# Mutating a nanobody against a Chromatiaceae BAG domain-containing protein

The starting design was a 118-residue nanobody (VHH) directed at a BAG domain-containing protein from Chromatiaceae.

Starting design: QVQLVESGGGLVQAGGSLRLSCVVSGSISSNNIMGWYRQAPGKQRELVAAILNDSNTLYVDSVKGRFTISKDNAKKTVYLQMNSLKPEDTADYFCNLIQVGDPISEVWGQGTQVTVSS

Target, possibly one domain of the full protein: MSMPAIQEQFPTTQVHSIESSPSTHDGSDHEQGWGLQRQQIAQHLLRDVETQRLPEALAIRKQVFSGEPITTAESDILAQMVKTVDQAAALMDDEQDLGNVRRGVAKLRDEILARASLN

Predicted complex (target, then binder):
């Protein structure tokens, strides 16, 4: 099963190219220093999605689309992927860059669960 | 209202160990981030370690392999096990809770001092 549409929503360079946004730096020393640390956490979360959670979700998709039922553990994996992207988006001032990612992982989860309900 | 209380700091010789605790009072959302931060005199507060979703953890490079963050959900407590302590680890250590929601909320503890003597 190909993954190109999902990977296009999570380019590795997009995660690493997330740096200062003018809207995150309103001149407050507290917010400037804190914003950088939040971005470090968000970048970690997005790398985790890219390298671990999304591949797991796509493996579940392949299994479910081949006709197998979804397990509770697999359903939890999908929920955690979406939760992780929501954490990253909440920490970023730059929500527009993550809006497509959030919608993409939610659509992937919904597609898998919808197909599983037919199996 | 949510409050965080740190404990476990103190004076320790280089090479020694300390275990910090952070007890949360109040309600915690199911989607949250907890972490430990530190601030040395004259420096900005910096991330040390965070415990994220699914036991996922994050460490700053200078503490990797020496510090371990963990949590006990039943006790609403987050720990930082600090081994092989160095004088450079001397700082005030703060617990932080971020609750993911709309809006996001953030709470800090009062801090606990760690002093590592050479």
């Amino acid at each position: 099963m190909s993954m190109p549409a999902i990977q296009e929503q999570f380019p590795t360079t997009q995660v690493h190219s997330i740096e200062s946004s003018p809207s995150t730096h309103d001149g407050s020393d507290h917010e400037q220093g804190w914003g950088l640390q939040r971005q470090q956490i968000a970048q970690h979360l997005l790398r985790d999605v890219e390298t671990q959670r999304l591949p797991e979700a796509l493996a579940i998709r392949k299994q479910v689309f081949s006709g197998e039922p979804i397990t509770t553990a697999e359903s939890d994996i999908l929920a955690q992927m979406v939760k992780t992207v929501d954490q990253a988006a909440a920490l970023m001032d730059d929500e527009q860059d993550l809006g497509n990612v959030r919608r993409g992982v939610a659509k992937l989860r919904d597609e898998i669960l919808a197909r599983a309900s037919l199996n | 209202q949510v409050q965080l209380v740190e404990s476990g700091g103190g004076l320790v010789q280089a090479g020694g160990s300390l275990r910090l605790s952070c007890v949360v009072s109040g309600s915690i959302s199911s989607n949250n981030i907890m972490g430990w931060y530190r601030q040395a005199p004259g420096k900005q507060r910096e991330l040390v370690a965070a415990i994220l979703n699914d036991s996922n953890t994050l460490y700053v490079d200078s503490v990797k392999g020496r510090f371990t963050i963990s949590k006990d959900n039943a006790k609403k407590t987050v720990y930082l096990q600090m081994n092989s302590l160095k004088p450079e680890d001397t700082a005030d250590y703060f617990c932080n809770l971020i609750q993911v929601g709309d809006p996001i909320s953030e709470v800090w503890g009062q801090g606990t001092q760690v002093t590592v003597s050479s």

All structures and binding effects described here were computed, not measured. Numbering is sequential along each chain and follows no antibody scheme.

The nanobody lay across a mostly helical surface. Its CDR1 met target K83, Q87 and L91, while CDR2 reached from target I41, H44, L45, D48 and R53 across to Q80 and T84. CDR3 rested on target Q87, A90 and L91, and the framework touched target W34, Q37 and I41. Salt bridges joined binder D54 to target R53 and binder E106 to target R38.

Each design was made from, and compared with, the best one so far, called the parent. Mutations always refer to the binder.

## 1. N31L and E106D

Together, N31L in CDR1 and E106D in CDR3 were predicted to be very harmful. In the parent, N31 lay against target K83 and hydrogen-bonded to target Q87, while E106 paired with target R38. The mutant had no reliable pose. Leucine cannot make the side-chain hydrogen bond, and aspartate may fall short of the arginine, but the two effects could not be separated.

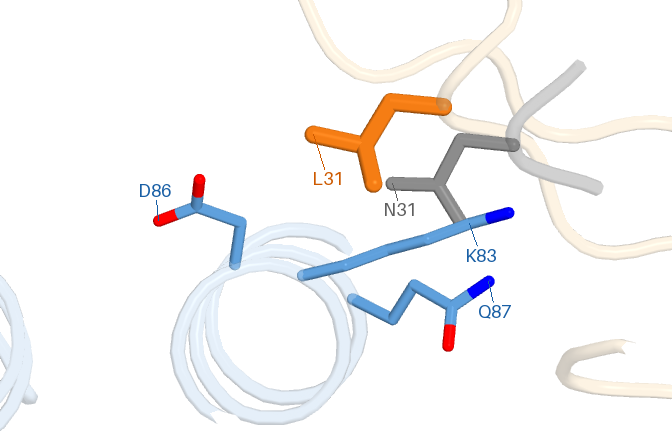
N31L beside target K83, D86 and Q87, with the old side chain in gray, the new one in orange and target residues in blue. The close-ups each come from a single predicted structure, whose polar contacts are dashed; the text counts only contacts that most of the models share.

## 2. N56R

The CDR2 mutation N56R was predicted to be strongly harmful. Asparagine had hydrogen-bonded to target H44 and D48, and with arginine the nanobody could not be placed with confidence. Although arginine could in principle pair with that aspartate, it may have been too long for the space.

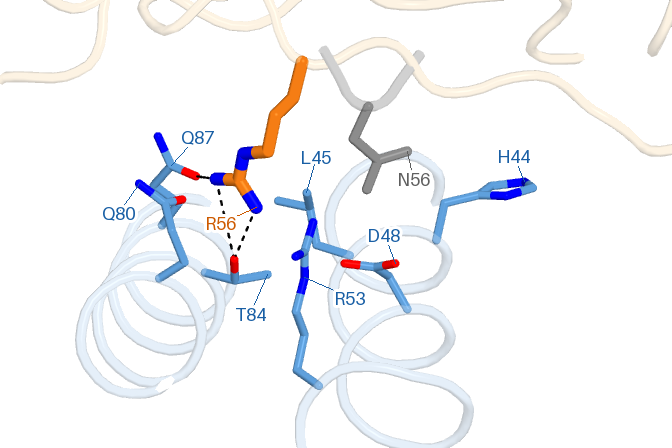
N56R with nearby target residues, including H44, L45, D48 and R53.

## 3. N31Y

On its own, N31Y in CDR1 was predicted to be very harmful. No dependable pose emerged to show what became of the contacts with target K83 and Q87. Tyrosine can hydrogen-bond, but its hydroxyl sits beyond a bulky ring and probably could not stand in for a compact amide.

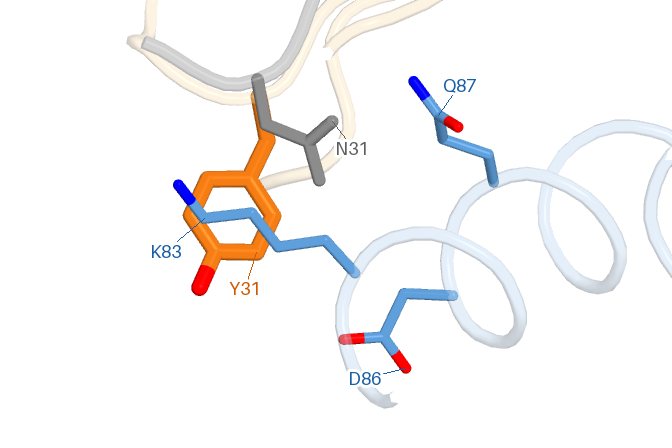
N31Y near target K83, D86 and Q87.

## 4. I104T

The CDR3 mutation I104T was predicted to be helpful, and this design became the parent. Isoleucine had leaned on target A90, whereas threonine made no lasting target contact. Elsewhere, the backbone of binder N53 gained a hydrogen bond to target Q87. A smaller, more polar residue may have let the nanobody settle differently, though the local contacts did not explain the gain.

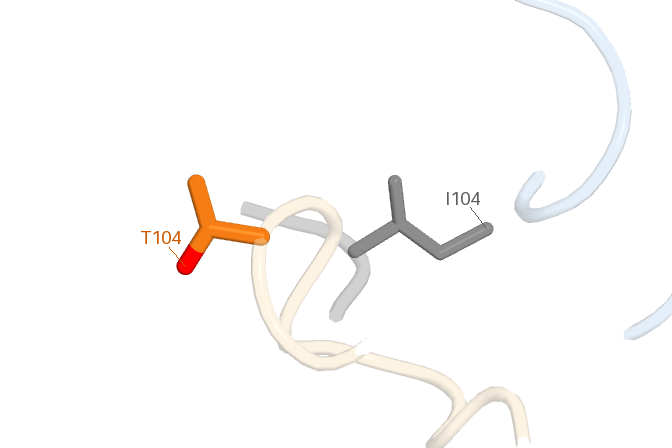
I104T, with the old binder laid onto the new pose and no target residue close enough to draw.

## 5. I33L

I33L in CDR1 was predicted to be severely harmful. Isoleucine had nestled against target Q87 and L91, and the leucine design gave no trustworthy pose. The two residues are equal in size and similarly hydrophobic, so the result suggested a need for isoleucine's shape, which branches next to the backbone.

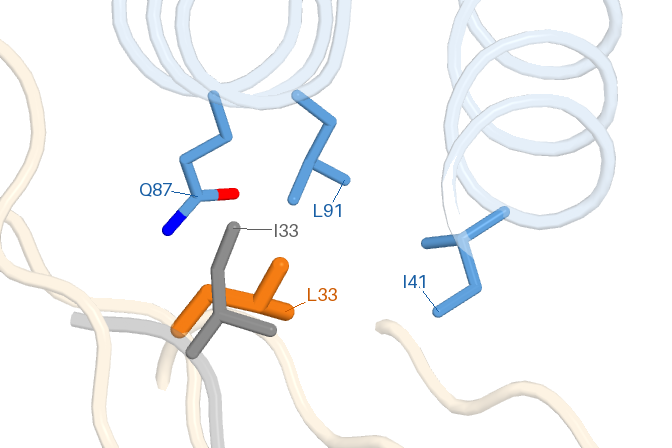
I33L among target I41, Q87 and L91.

## 6. N53Q

Lengthening a CDR2 amide with N53Q was predicted to be harmful. Binder N53 had hydrogen-bonded to target Q80 and T84, touched K83, and bonded to Q87 through its backbone. Glutamine held no stable contact, and the pose moved. Binder D54 gained a salt bridge to target K83, but binder N31, N32 and I33 lost contacts with target Q87. The extra methylene probably carried the amide past its partners.

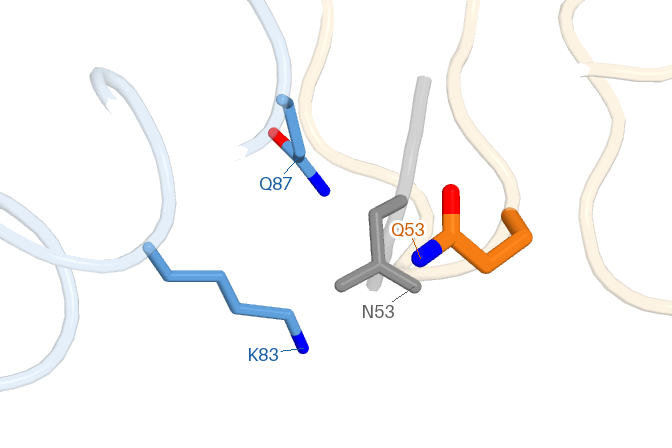
N53Q near target K83 and Q87, with the old binder laid onto the new pose.

## 7. L58F

L58F in CDR2 was predicted to be helpful and was carried forward alongside I104T. Leucine had contacted target I41 and H44, while phenylalanine rested on I41 alone. Binder Y37 and N96 gained hydrogen bonds to target R38, as those from the binder R45 backbone to target Q37 and from binder N56 to target D48 disappeared. The broad ring may have seated the nanobody in a way that better engaged target R38.

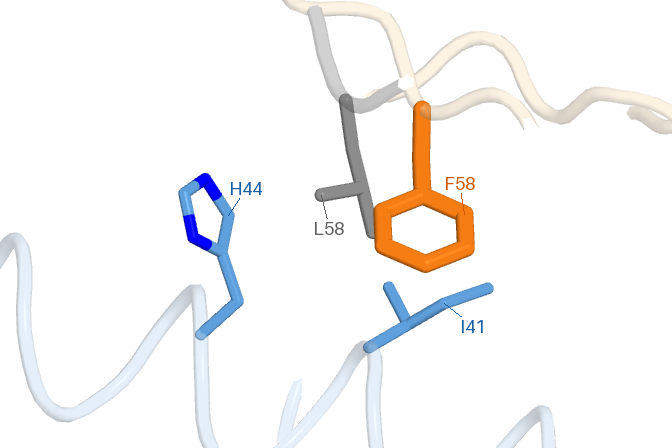
L58F beside target I41 and H44.

## 8. I98M

The CDR3 mutation I98M was predicted to be harmless but brought no advantage, so the parent stayed. Isoleucine had only grazed target R38, A90 and L91. The longer, flexible methionine settled against A90 and L91, yet this closer fit left the design about level.

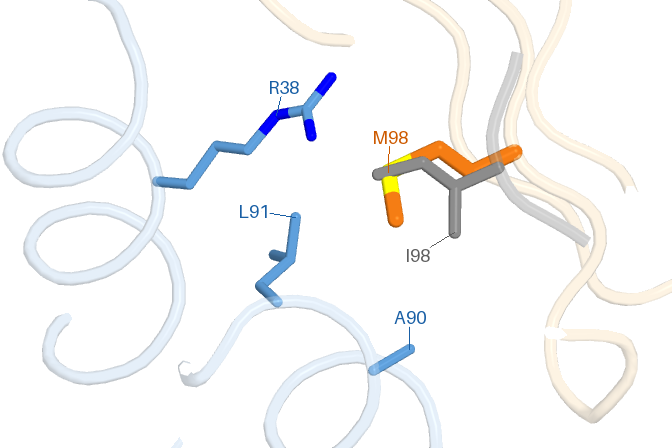
I98M with target R38, A90 and L91.

## 9. V100Y

V100Y, also in CDR3, was predicted to be very harmful. Valine had fitted against target D86, Q87 and A90 on the helix surface. Tyrosine yielded no convincing pose, plausibly because so close an approach left no room for its ring.

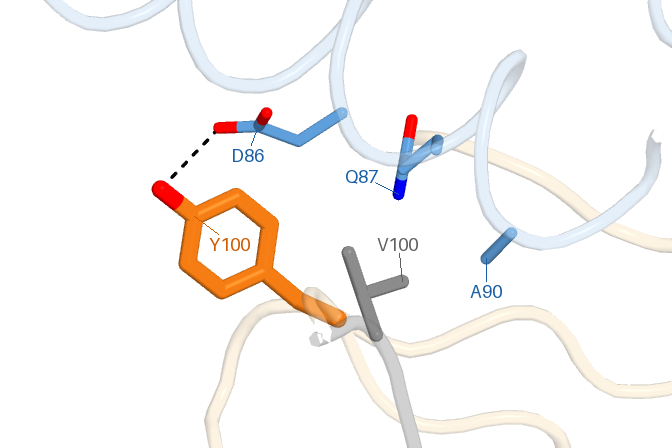
V100Y facing target D86, Q87 and A90.

## 10. S30G

Removing a CDR1 side chain with S30G was predicted to be harmless, though no better, and the mutation was not kept. In the parent, serine merely brushed target K83, and glycine made no persistent contact. The serine side chain apparently contributed little.

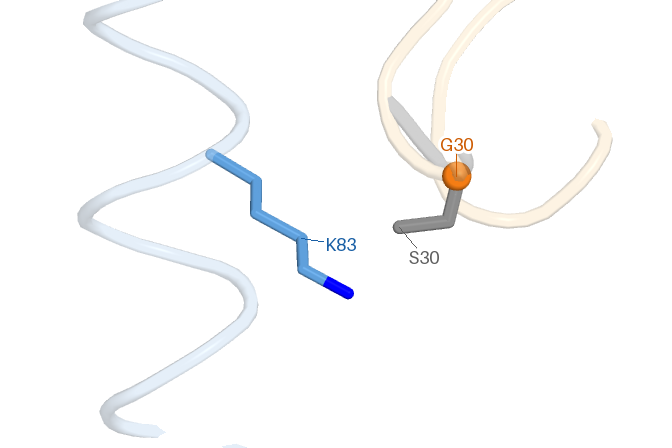
S30G near target K83.

## 11. N53D

The CDR2 mutation N53D was predicted to be strongly harmful. Asparagine's hydrogen bonds to target Q80, T84 and Q87 gave way to glancing contacts with target R53, Q80 and K83. Binder L52 and N56 gained contacts, but binder Y37 and N96 lost their bonds to target R38. Aspartate keeps asparagine's size, so the likely problem was its charge or its lack of a side-chain hydrogen-bond donor.

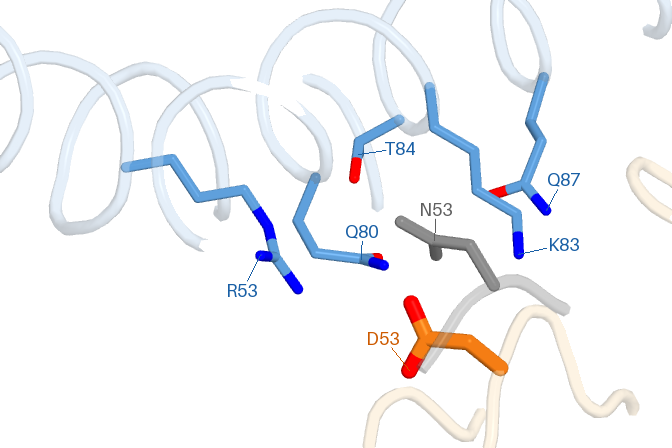
N53D among target R53, Q80, K83, T84 and Q87.

## 12. N31W

N31W in CDR1 was predicted to be very harmful. Where asparagine had rested on target K83 and bonded to target Q87, tryptophan left the complex without a credible pose. As with tyrosine, and consistent with the leucine-containing design, this position seemed to need a small polar side chain.

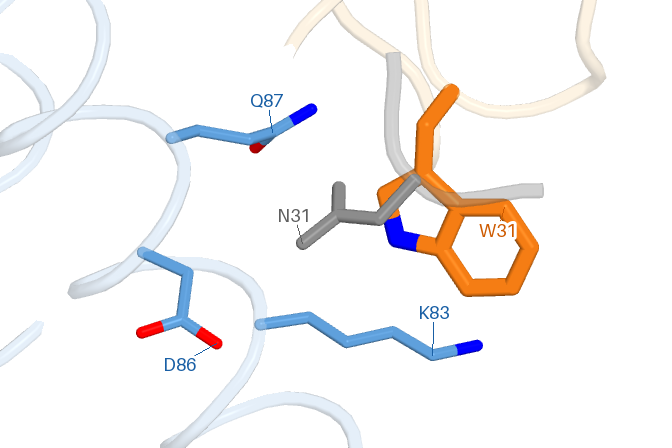
N31W beside target K83, D86 and Q87.

## 13. S30D and L52T

Combining S30D in CDR1 with L52T in CDR2 was predicted to be helpful, and both entered the parent. Aspartate turned serine's faint contact with target K83 into a salt bridge. Leucine had lain against target I41 and L45, whereas the smaller threonine met target Q87.

Nearby, binder N31 gained a hydrogen bond to the target K83 backbone, and binder D54 gained one to target Q80. Binder N53 released target Q80 and traded its backbone bond to target Q87 for a side-chain one. The new charge pair was a plausible source of the gain, but neither mutation was tested alone.

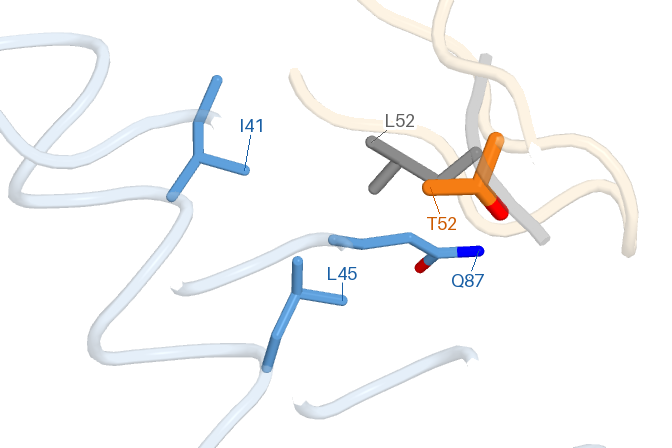
L52T with target I41, L45 and Q87.

## 14. D54S

D54S in CDR2 was predicted to be harmful. Serine kept a hydrogen bond to target Q80 but lost aspartate's packing there and its salt bridge to target R53. Binder N31 also lost its bond to the target K83 backbone. A neutral hydroxyl seemed to replace only part of what the carboxylate supplied.

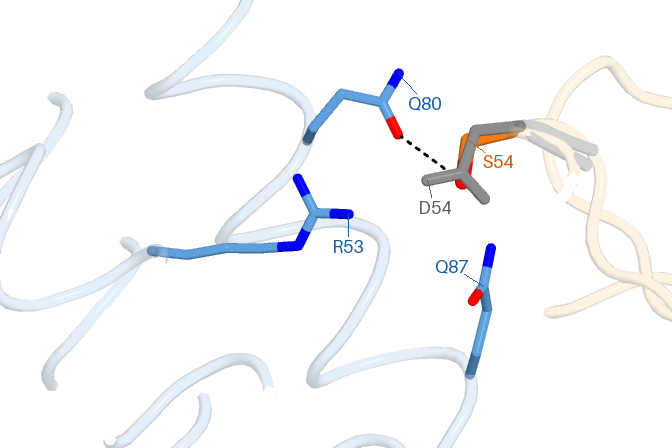
D54S near target R53, Q80 and Q87.

## 15. F58I

The CDR2 mutation F58I was predicted to be severely harmful. In this parent, phenylalanine spanned target I41, H44 and L45. Isoleucine reached only H44 and L45, and the nanobody shifted. Binder D30 lost its salt bridge to target K83, binder N31 lost its bond to that residue's backbone, and binder Y37 moved from target W34 to Q37. The ring probably helped position distant parts of the interface.

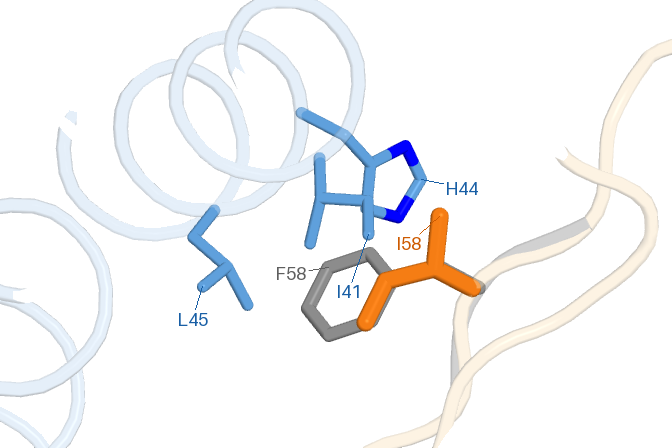
F58I against target I41, H44 and L45, with the old binder laid onto the new pose.

## 16. N53G

N53G in CDR2 was predicted to be very harmful. Asparagine's hydrogen bond to target Q87 vanished, and glycine formed no consistent contact. Binder D54 picked up a bond to target Q87 but lost its salt bridge to target R53, and the bridge from binder D30 to target K83 also broke. Alongside the glutamine and aspartate results, this suggested that a short, neutral amide organized the surrounding polar contacts.

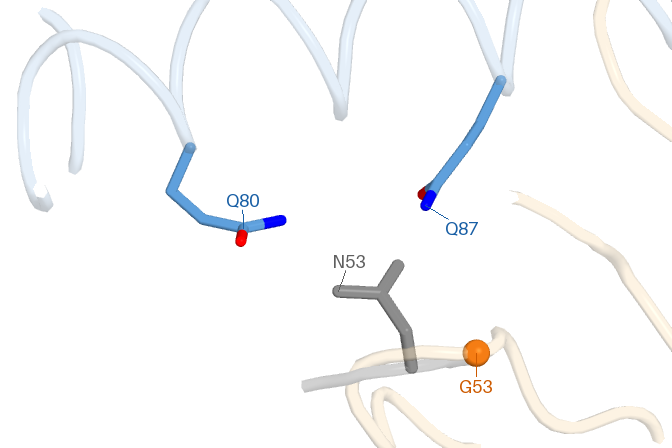
N53G beside target Q80 and Q87.

## 17. F58L

Restoring the original CDR2 residue with F58L was predicted to be strongly harmful. Leucine touched target I41 and H44 but missed L45, which the ring had also covered. Contacts from binder R45 to target Q37 and from binder I98 to target L91 returned. However, binder D30 and N31 lost their polar links to target K83, and binder Y37 lost its bond to target R38. Neither aliphatic side chain seemed able to support the arrangement reached with phenylalanine.

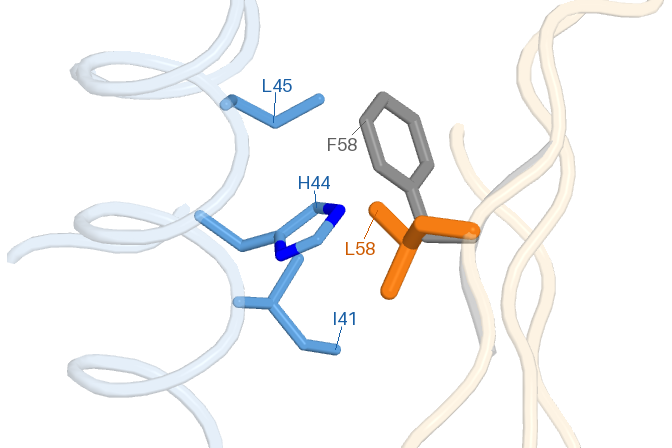
F58L near target I41, H44 and L45, with the old binder laid onto the new pose.

## 18. N96S

The CDR3 mutation N96S was predicted to be very harmful. Asparagine had hydrogen-bonded to target R38, while serine, probably too short to reach, found no steady partner. The pose changed, with binder Y37 also losing its bond to target R38 and binder F58 slipping off target L45.

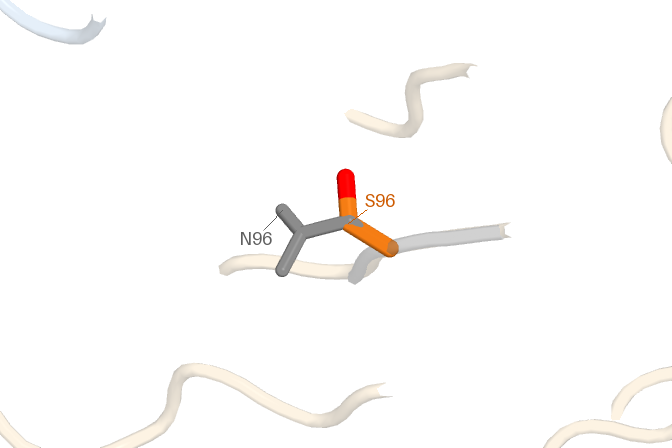
N96S, with the old binder laid onto the new pose and no target residue near enough to show.

## The final design and what the target wants

Design 13 was the best overall, carrying S30D, L52T, L58F and I104T. It was predicted to be far better than the start, and its interface was modelled with confidence.

Final sequence: QVQLVESGGGLVQAGGSLRLSCVVSGSISDNNIMGWYRQAPGKQRELVAAITNDSNTFYVDSVKGRFTISKDNAKKTVYLQMNSLKPEDTADYFCNLIQVGDPTSEVWGQGTQVTVSS

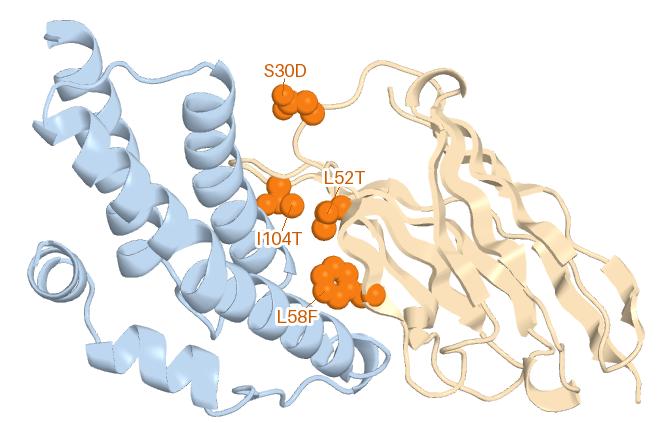
The whole final complex, with the target in pale blue, the binder in pale orange and side chains that differ from the start as orange spheres.

Around target K83 and Q87, the predictions favored compact, closely fitted side chains. Binder positions 31 and 53 preferred asparagine for hydrogen bonding, while positions 33 and 100 preferred isoleucine and valine over the alternatives tried. Aspartate at 54 suited target R53. Aspartate at 30, facing target K83, and threonine at 52 were favored as a pair.

Across the interface, the predictions favored phenylalanine at binder position 58, covering target I41, H44 and L45. Target R38 was best surrounded by polar partners, namely binder Y37, N96 and E106, of which only N96 was tested alone. Framework contacts with target W34 and Q37 completed the site but were not probed. Binder position 104 did better as threonine despite losing its contact, and added packing at 98 brought no gain.

The predictions argued against large side chains at binder positions 31, 56 and 100, removing the charge at 54, shortening 96, and replacing the ring at 58 with leucine or isoleucine. Even swaps that look conservative, such as I33L, N53Q and N53D, were disfavored, suggesting that this surface is sensitive to branching, reach and charge.